The starting design is a 63-residue minibinder that lays two helices against the beta subunit of a C-deglycosylation enzyme from Actinomycetes.

Target sequence: MFDEMIIREGSVRNVTGPDGEVVGFSFEAHIPYYRGLGLSMIETPDVVVDGEAVPAEDLRFTYDGVTRTFAELADVSDVRWELRTFATITVLRPGGLTPGEHDVHVNLRLRVSYLPFVSENRFTRRVAVA

Starting binder: DEEDKEEEYFEFLEELNKKYDKEVKKERKKRGKSGDPKDWIKFRQKVDEEFYKLYQEFLKKLQ

This is the structural model for those sequences.
């Protein structure tokens, strides 16, 4: 239930590039924290697809119409991922998710100013792709 | 029912935020401008850890 609420149920979908080819997949997420946070507090998530870790440089974060790498978020302190809103996280991989069932593991990581540790929020989704 | 749980989640978070804001505001008033900055930092760490624990405990109830 919490996994389905934070990683929006039904939001996993393949993403097409300009030529119509599948270049990856995306999903929508609420911030896994009790307050909205500036984007600079978002650490690079861990993403594992069918047991294979996704390189950090192949991840994208889209919020309020702007797409950034997670490295770029470090410089964004004036935009906040607010409660009740969704960000889109995109995993770039040729062919995206092939037809069939897939296991997607996501660790959304937050470095909050006064916490002495990185908040780690782990979600596992079994996704069926037609 | 999933929508009821999502609303329960956000309602709890909004109440938790109200309590958090009250605690910070109360302590700021108590200390005023002349308070030791190191004590303020210790307070902020303590209250942020406390409220993070409350959030985590609530998540366990939702599971």
């Amino acid at each position: 239930m919490f996994d389905e609420m934070i990683i929006r149920e039904g939001s996993v979908r393949n993403v097409t590039g300009p030529d119509g080819e599948v270049v990856g997949f995306s999903f929508e997420a609420h911030i896994p924290y009790y307050r909205g946070l500036g984007l600079s507090m978002i650490e690079t998530p861990d993403v594992v697809v069918d047991g294979e870790a996704v390189p950090a440089e192949d991840l994208r974060f889209t919020y309020d119409g702007v797409t950034r790498t997670f490295a770029e978020l470090a410089d964004v302190s004036d935009v906040r991922w607010e409660l009740r809103t969704f960000a889109t996280i995109t995993v770039l991989r040729p062919g995206g998710l092939t037809p069939g069932e897939h296991d997607v593991h996501v660790n959304l990581r937050l470095r909050v100013s006064y916490l002495p540790f990185v908040s780690e929020n782990r979600f596992t989704r079994r996704v069926a792709v037609a | 029912d999933e929508e009821d749980k999502e609303e329960e989640y956000f309602e709890f978070l909004e109440e938790l935020n109200k309590k958090y804001d009250k605690e910070v505001k109360k302590e700021r008033k108590k200390r005023g401008k002349s308070g030791d900055p190191k004590d303020w930092i210790k307070f902020r760490q303590k209250v942020d850890e406390e409220f993070y624990k409350l959030y985590q405990e609530f998540l366990k109830k939702l599971q």

Helix 1 runs past the target's M5, H30, L83 and R84 and on to its R35. Helix 2 meets the target's loop around Y114 and P116, then reaches its F2. Both helices rest on the target's Y34.

Every structure here is computed, and every verdict on binding comes from a prediction about the interface rather than a measurement. Each trial makes one or more changes to the parent, the best design so far.

## Trial 1: E6P, L13H and D48F

Q: Do E6P, L13H and D48F make this binder stickier to the target?

A: No, it is predicted to be far less sticky. In the parent, E6 hydrogen-bonds to target H30, L13 nestles against target Y34 and L83, and D48 touches target Y114. The variant cannot be placed reliably, so its contacts are unknown. Proline may disturb helix 1, and polar histidine may suit a greasy site poorly, but no single change can be blamed.

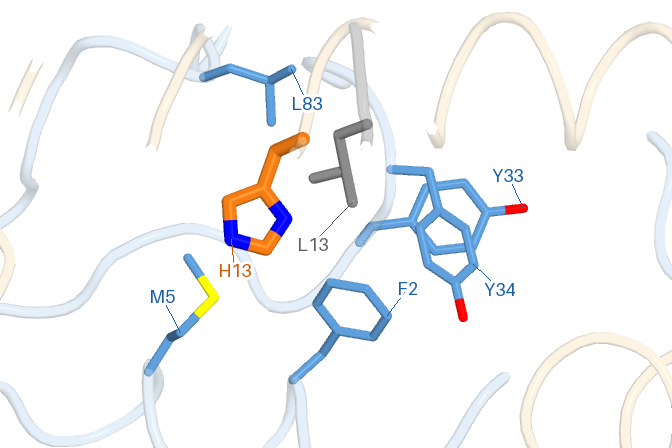
L13H near target Y33, Y34 and L83, with the old side chain gray, the new one orange and target residues blue. In every panel, a dashed line is a polar contact in that particular model; the discussion ignores those that don't recur across predictions.

## Trial 2: E49R

Q: Does the E49R variant bind the target more tightly than the parent?

A: No, predicted binding is essentially unchanged. Glutamate and arginine both lean on target P116 from helix 2. Proline is uncharged, which may be why reversing the charge matters so little.

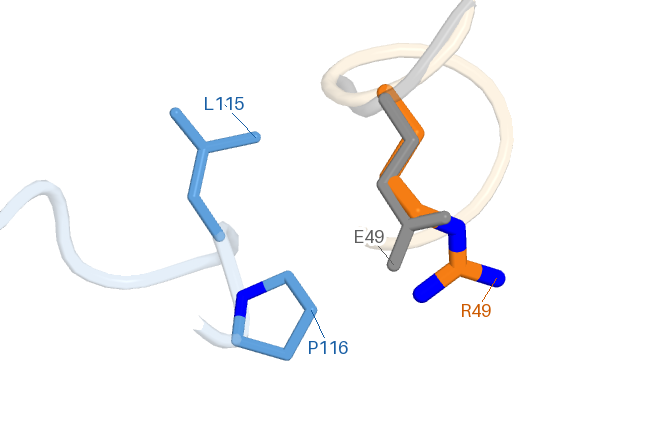
E49R beside target L115 and P116.

## Trial 3: E14N

Q: What verdict does E14N get for binding the target?

A: Neutral; computed binding is flat. E14, on helix 1, forms a salt bridge with target R84, while the shorter, uncharged asparagine finds no lasting partner. The bridge seems dispensable, perhaps because the binder's E7 pairs with the same arginine.

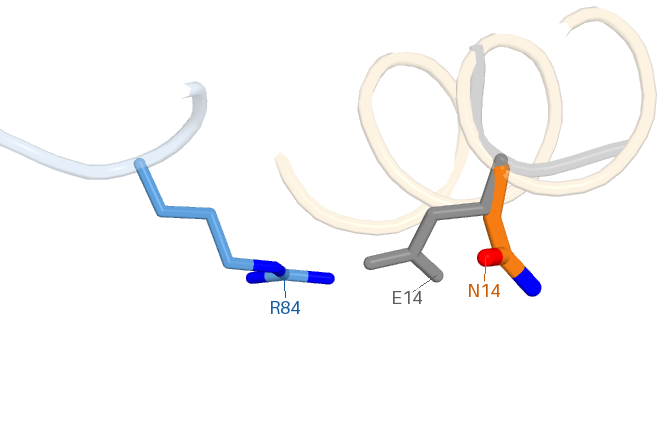
E14N and target R84.

## Trial 4: E14Q, R44K and Y55F

Q: Is the binder stickier with E14Q, R44K and Y55F?

A: No, it is modelled as less sticky. Q14 gives up the salt bridge to target R84. K44 keeps arginine's contact with target Y114 but sits near the like charge of target R35. F55 still lies against target P32, Y33 and Y34, yet has no hydroxyl to bond to the Y33 backbone. Since losing the bridge was tolerated in trial 3, the other two changes are likelier causes.

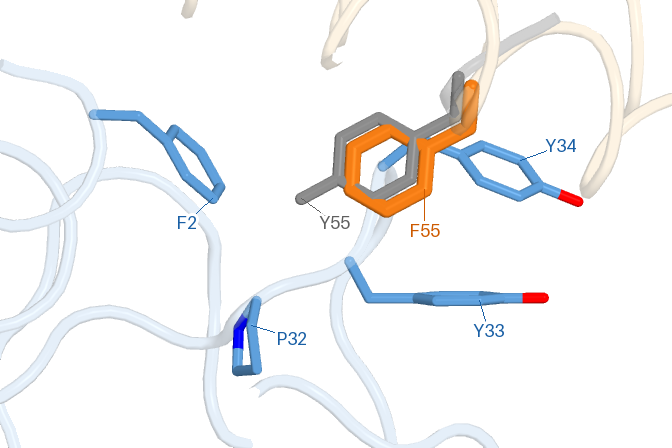
Y55F against target P32, Y33 and Y34.

## Trial 5: F10Y, Y20P and L59A

Q: Do F10Y, Y20P and L59A give tighter binding than the parent?

A: No; predicted binding is much weaker. Y10 adds a hydrogen bond to target H30 but loses phenylalanine's contact with target L83. Y20 rested on target R35, whereas P20 only grazes target Y34, and the binder's N17 also stops packing against that arginine. A59 still reaches target F2, and the binder's D48 gains hydrogen bonds to target Y33 and Y34. Replacing a large ring with a helix-straining proline is a plausible cause, though untested alone.

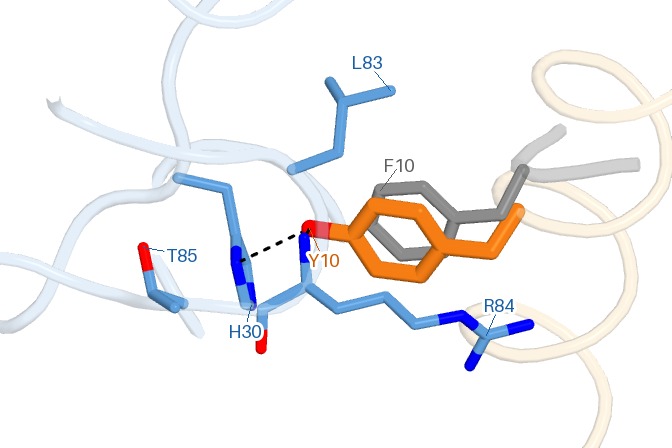
F10Y near target H30, L83 and R84.

## Trial 6: E6S

Q: How does E6S rate for binding?

A: Neutral; predicted binding holds level. Serine drops glutamate's hydrogen bond to target H30 and only brushes target M5, while the binder's Y9 slips off target I6. These contacts near the start of helix 1 appear to contribute little.

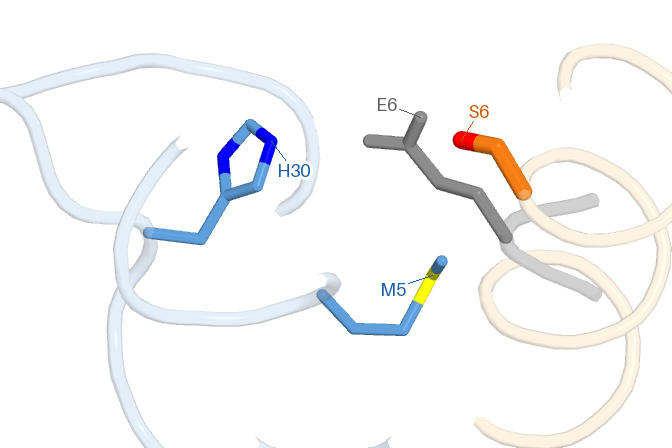
E6S with target M5 and H30.

## Trial 7: L59V

Q: Does L59V make the binder stickier?

A: Yes, it is predicted to be stickier, and this variant becomes the parent. Leucine and valine both sit against target F2, near the end of helix 2. The compact, branched valine may fit that ring better, but the contacts alone don't explain the gain.

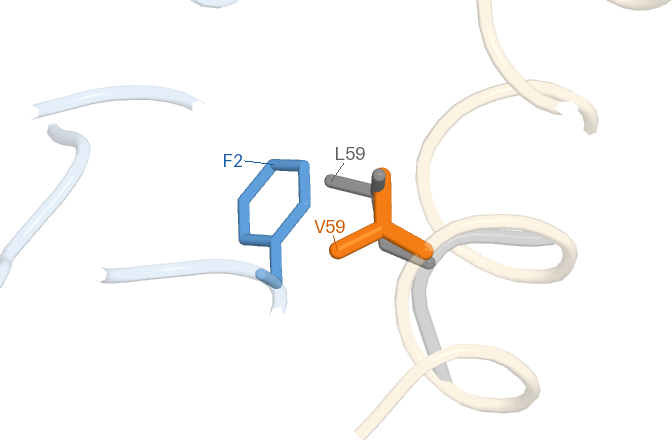
L59V next to target F2.

## Trial 8: E7I, Y20T and E49K

Q: Does the variant with E7I, Y20T and E49K bind more tightly than its parent?

A: No; modelled binding is weaker. I7 cannot keep the salt bridge to target R84. Y20 covers both target Y34 and R35 in this parent, but the smaller threonine reaches only R35. K49 stays on target P116. The binder's E6 also loses its bond to target H30, and its F10 leaves target L83. Position 49 has already accepted a positive charge, so suspicion falls mainly on positions 7 and 20.

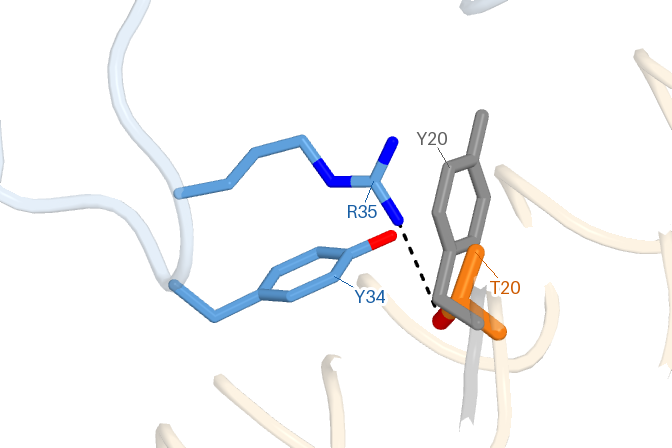
Y20T beside target Y34 and R35.

## Trial 9: E23S

Q: What is the verdict on E23S?

A: Neutral; binding is expected to stay flat. Neither glutamate nor serine at this helix 1 position keeps in touch with the target, so there is little to gain or lose.

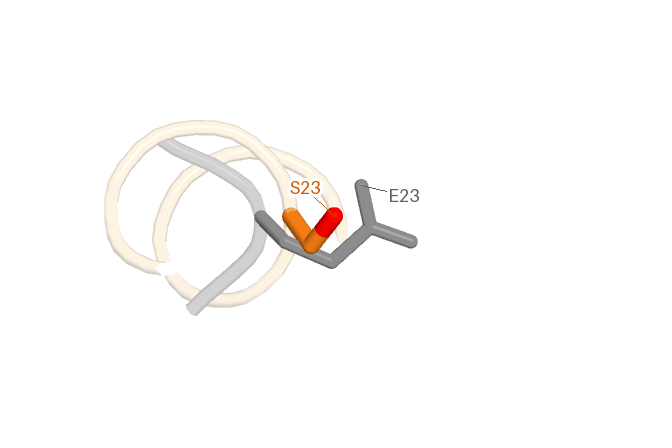
E23S, with no target residue close enough to draw.

## Trial 10: I41F

Q: Does I41F make the binder any stickier?

A: No, it is predicted to be about equally sticky. Isoleucine hardly reaches target Y114, while phenylalanine settles against it, and the binder's Q45 picks up target P116. Extra contact at this end of helix 2 brings no evident reward.

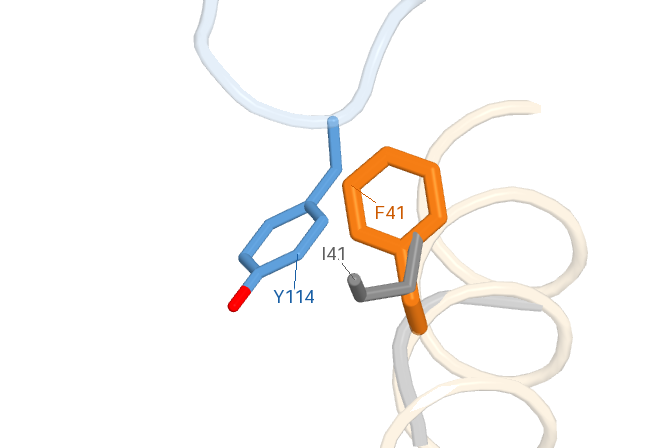
I41F and target Y114.

## Trial 11: E14A, I41V and V59N

Q: Is binding tighter than the parent's with E14A, I41V and V59N?

A: No; computed binding is far weaker. A14 loses the bridge to target R84, and V41, like isoleucine, just skims target Y114. N59 leaves target F2 for M1, where it makes a backbone hydrogen bond. Target R35 also switches its salt bridge from the binder's D21 to D48. Positions 14 and 41 have tolerated other changes, so the polar asparagine in place of a greasy contact is the leading suspect, though not a proven one.

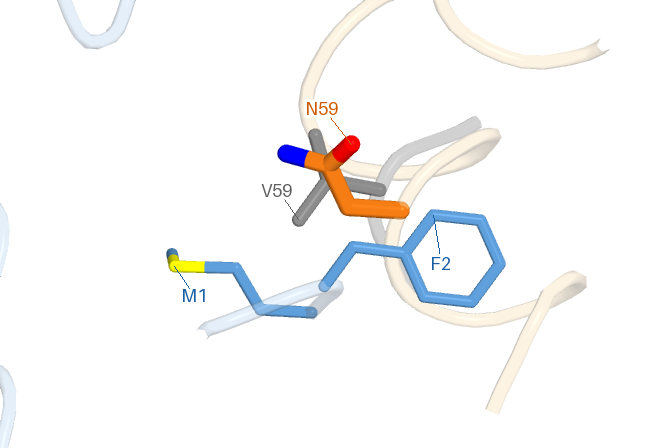
V59N near target M1 and F2.

## Trial 12: E11P

Q: What verdict does E11P earn?

A: Neutral; predicted binding is flat. Both side chains only graze target R84. The binder's E7 loses its bridge to that arginine, and D48 takes over from D21 as the partner of target R35. Proline usually strains a helix, and the contacts don't say why it is tolerated here.

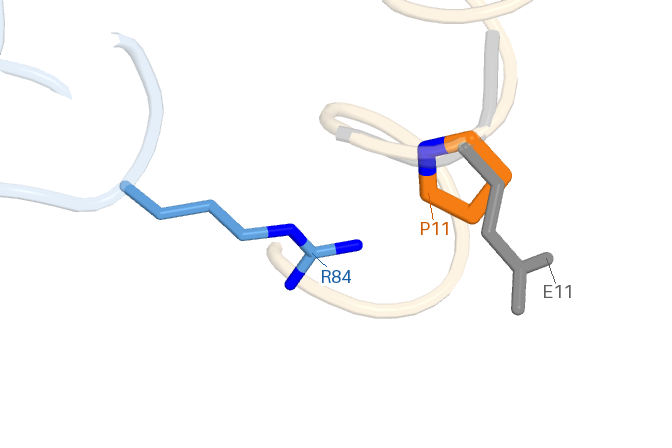
E11P beside target R84.

## Trial 13: F10Y, Y20H and D48E

Q: Do F10Y, Y20H and D48E make this binder stickier?

A: Yes, it is modelled as stickier, and all three changes pass into the new parent. Y10 keeps phenylalanine's packing on target H30, L83 and R84, reaches target I31 and hydrogen-bonds to H30. H20 covers target Y34 and R35 as tyrosine did, adding a hydrogen bond to Y34. E48, one carbon longer than aspartate, stays on target Y114 while touching target L115 and bonding to target Y33.

Each change thus adds a polar link without giving up packing, though their shares of the gain can't be separated. F10Y was also in trial 5, which suggests that its companions caused that drop.

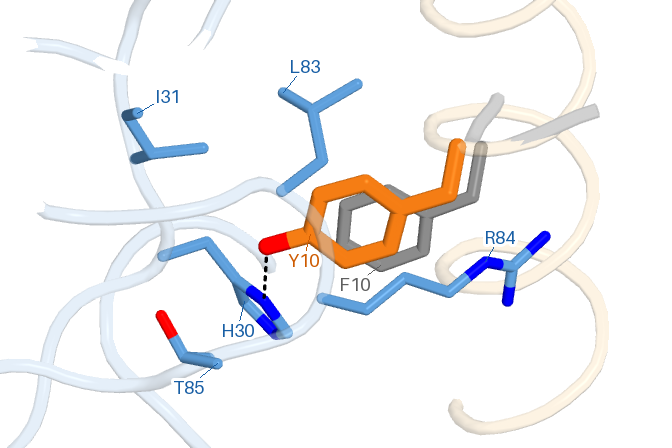
F10Y among target H30, I31, L83 and R84.

## Trial 14: Y10E

Q: Does the Y10E variant bind more tightly than the parent?

A: No; predicted binding is weaker. Glutamate loses tyrosine's hydrogen bond to target H30 and its broad packing, keeping only a faint touch on target R84. No salt bridge forms despite the opposite charges. This site seems to need a ring to fill it.

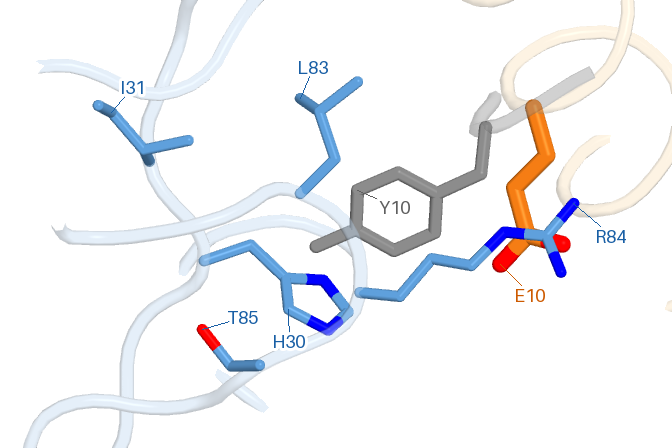
Y10E near target H30, I31, L83 and R84.

## Trial 15: E49I

Q: How does E49I fare for binding?

A: Neutral; modelled binding stays level. Isoleucine rests on target P116 just as glutamate does, and the binder's L62 loses a backbone bond to target F2. Acidic, basic and greasy side chains all appear to serve at position 49.

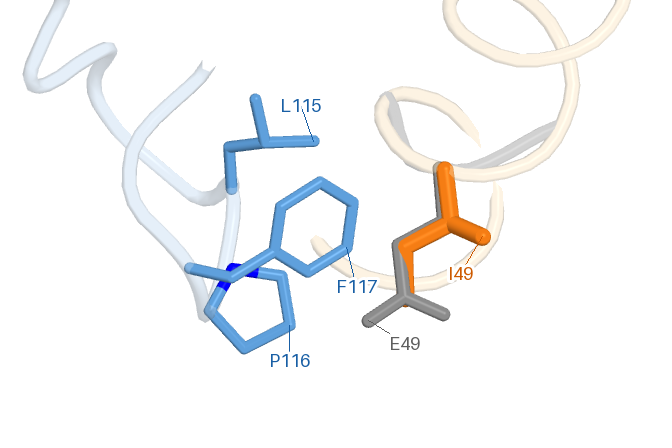
E49I beside target L115, P116 and F117.

## Trial 16: H20F

Q: Is the binder stickier with H20F?

A: No, it is predicted to be less sticky. Phenylalanine still covers target Y34 and R35 but cannot make histidine's hydrogen bond to Y34. The binder's N17 and D21 also lose their polar links to target R35, although E48 gains a salt bridge to it. A ring that can hydrogen-bond seems to suit this partly polar patch better than a purely greasy one.

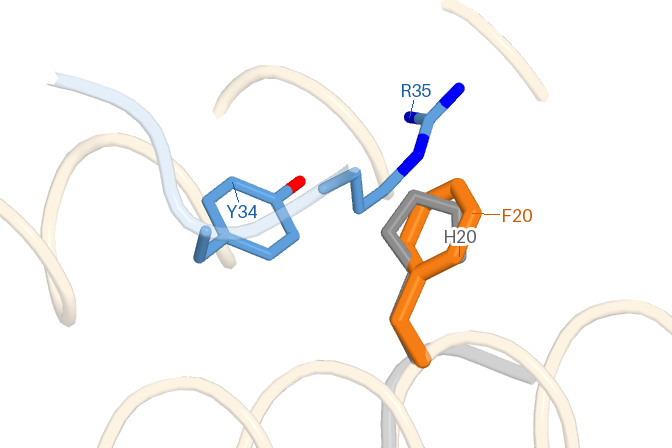
H20F against target Y34 and R35.

## Trial 17: Y9N

Q: Does Y9N tighten binding compared with the parent?

A: No, computed binding is essentially unchanged. Y9 lies against target F2 and M5 and bonds to the backbone of target I31; asparagine keeps only M5. The binder's Y55 and F58 now contact target F2, and its Y10 reaches target M5, which may make up for the missing ring.

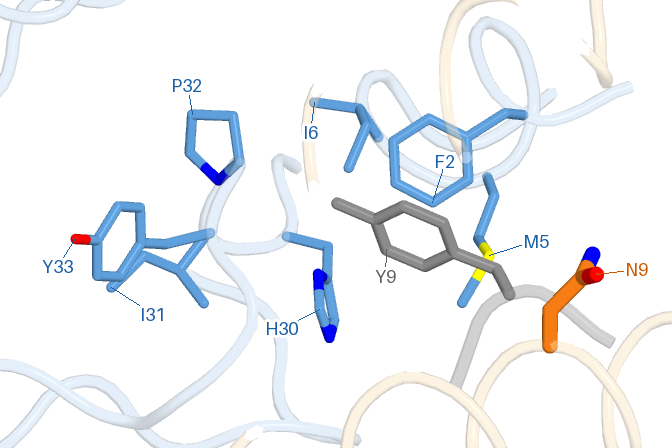
Y9N near target F2, M5 and I31.

## Trial 18: L62M

Q: What verdict goes to L62M?

A: Neutral; predicted binding is flat. At the tip of helix 2, leucine touches target F2 and shares a backbone hydrogen bond with it, while methionine lies on target M5 instead. One greasy contact apparently stands in for the other.

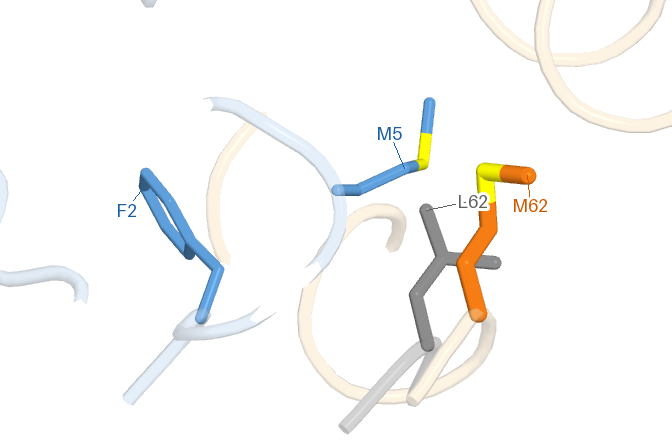
L62M with target F2 and M5.

## The resulting design

The best design is the one from trial 13, carrying F10Y, Y20H, D48E and L59V. It is predicted to bind better than the start, with a confidently modelled interface.

Final binder: DEEDKEEEYYEFLEELNKKHDKEVKKERKKRGKSGDPKDWIKFRQKVEEEFYKLYQEFVKKLQ

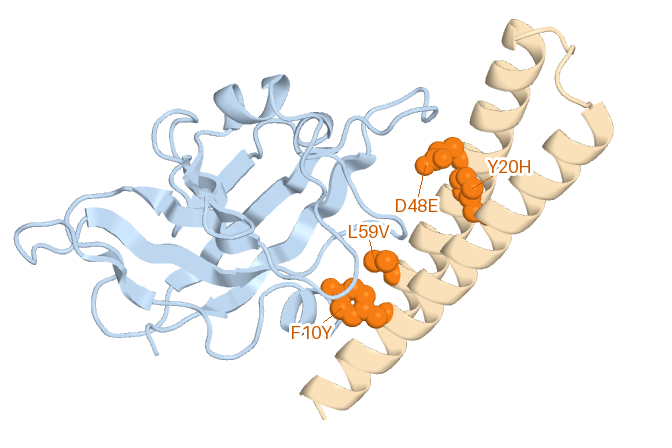
The whole final complex, with the target pale blue, the binder pale orange and side chains that differ from the start shown as orange spheres.

## What this target wants

The predictions favor close packing backed by hydrogen bonds around the target's H30 to R35 loop. Binder position 10 wants an aromatic ring, with tyrosine able to bond to target H30. Position 20 favors a polar ring such as histidine over target Y34 and R35, and position 59 a compact hydrophobe, valine, against target F2. Glutamate at 48 reaches target Y33, though its benefit is never tested alone.

The binder's L13, F51, Y52 and Y55 line the target's Y33 and Y34, while N17 and D21 engage its R35. Keeping them is sensible, but that rests mostly on their modelled contacts.

Binder positions 6, 9, 11, 14, 23, 41, 49 and 62 each accept at least one substitution with little predicted effect, and single salt bridges to target R84 look expendable. The predictions argue against glutamate at 10 and phenylalanine at 20. More tentatively, since these appear only in combinations, they disfavor proline at 6 or 20, histidine at 13, threonine at 20, removing the hydroxyl at 55 and asparagine at 59.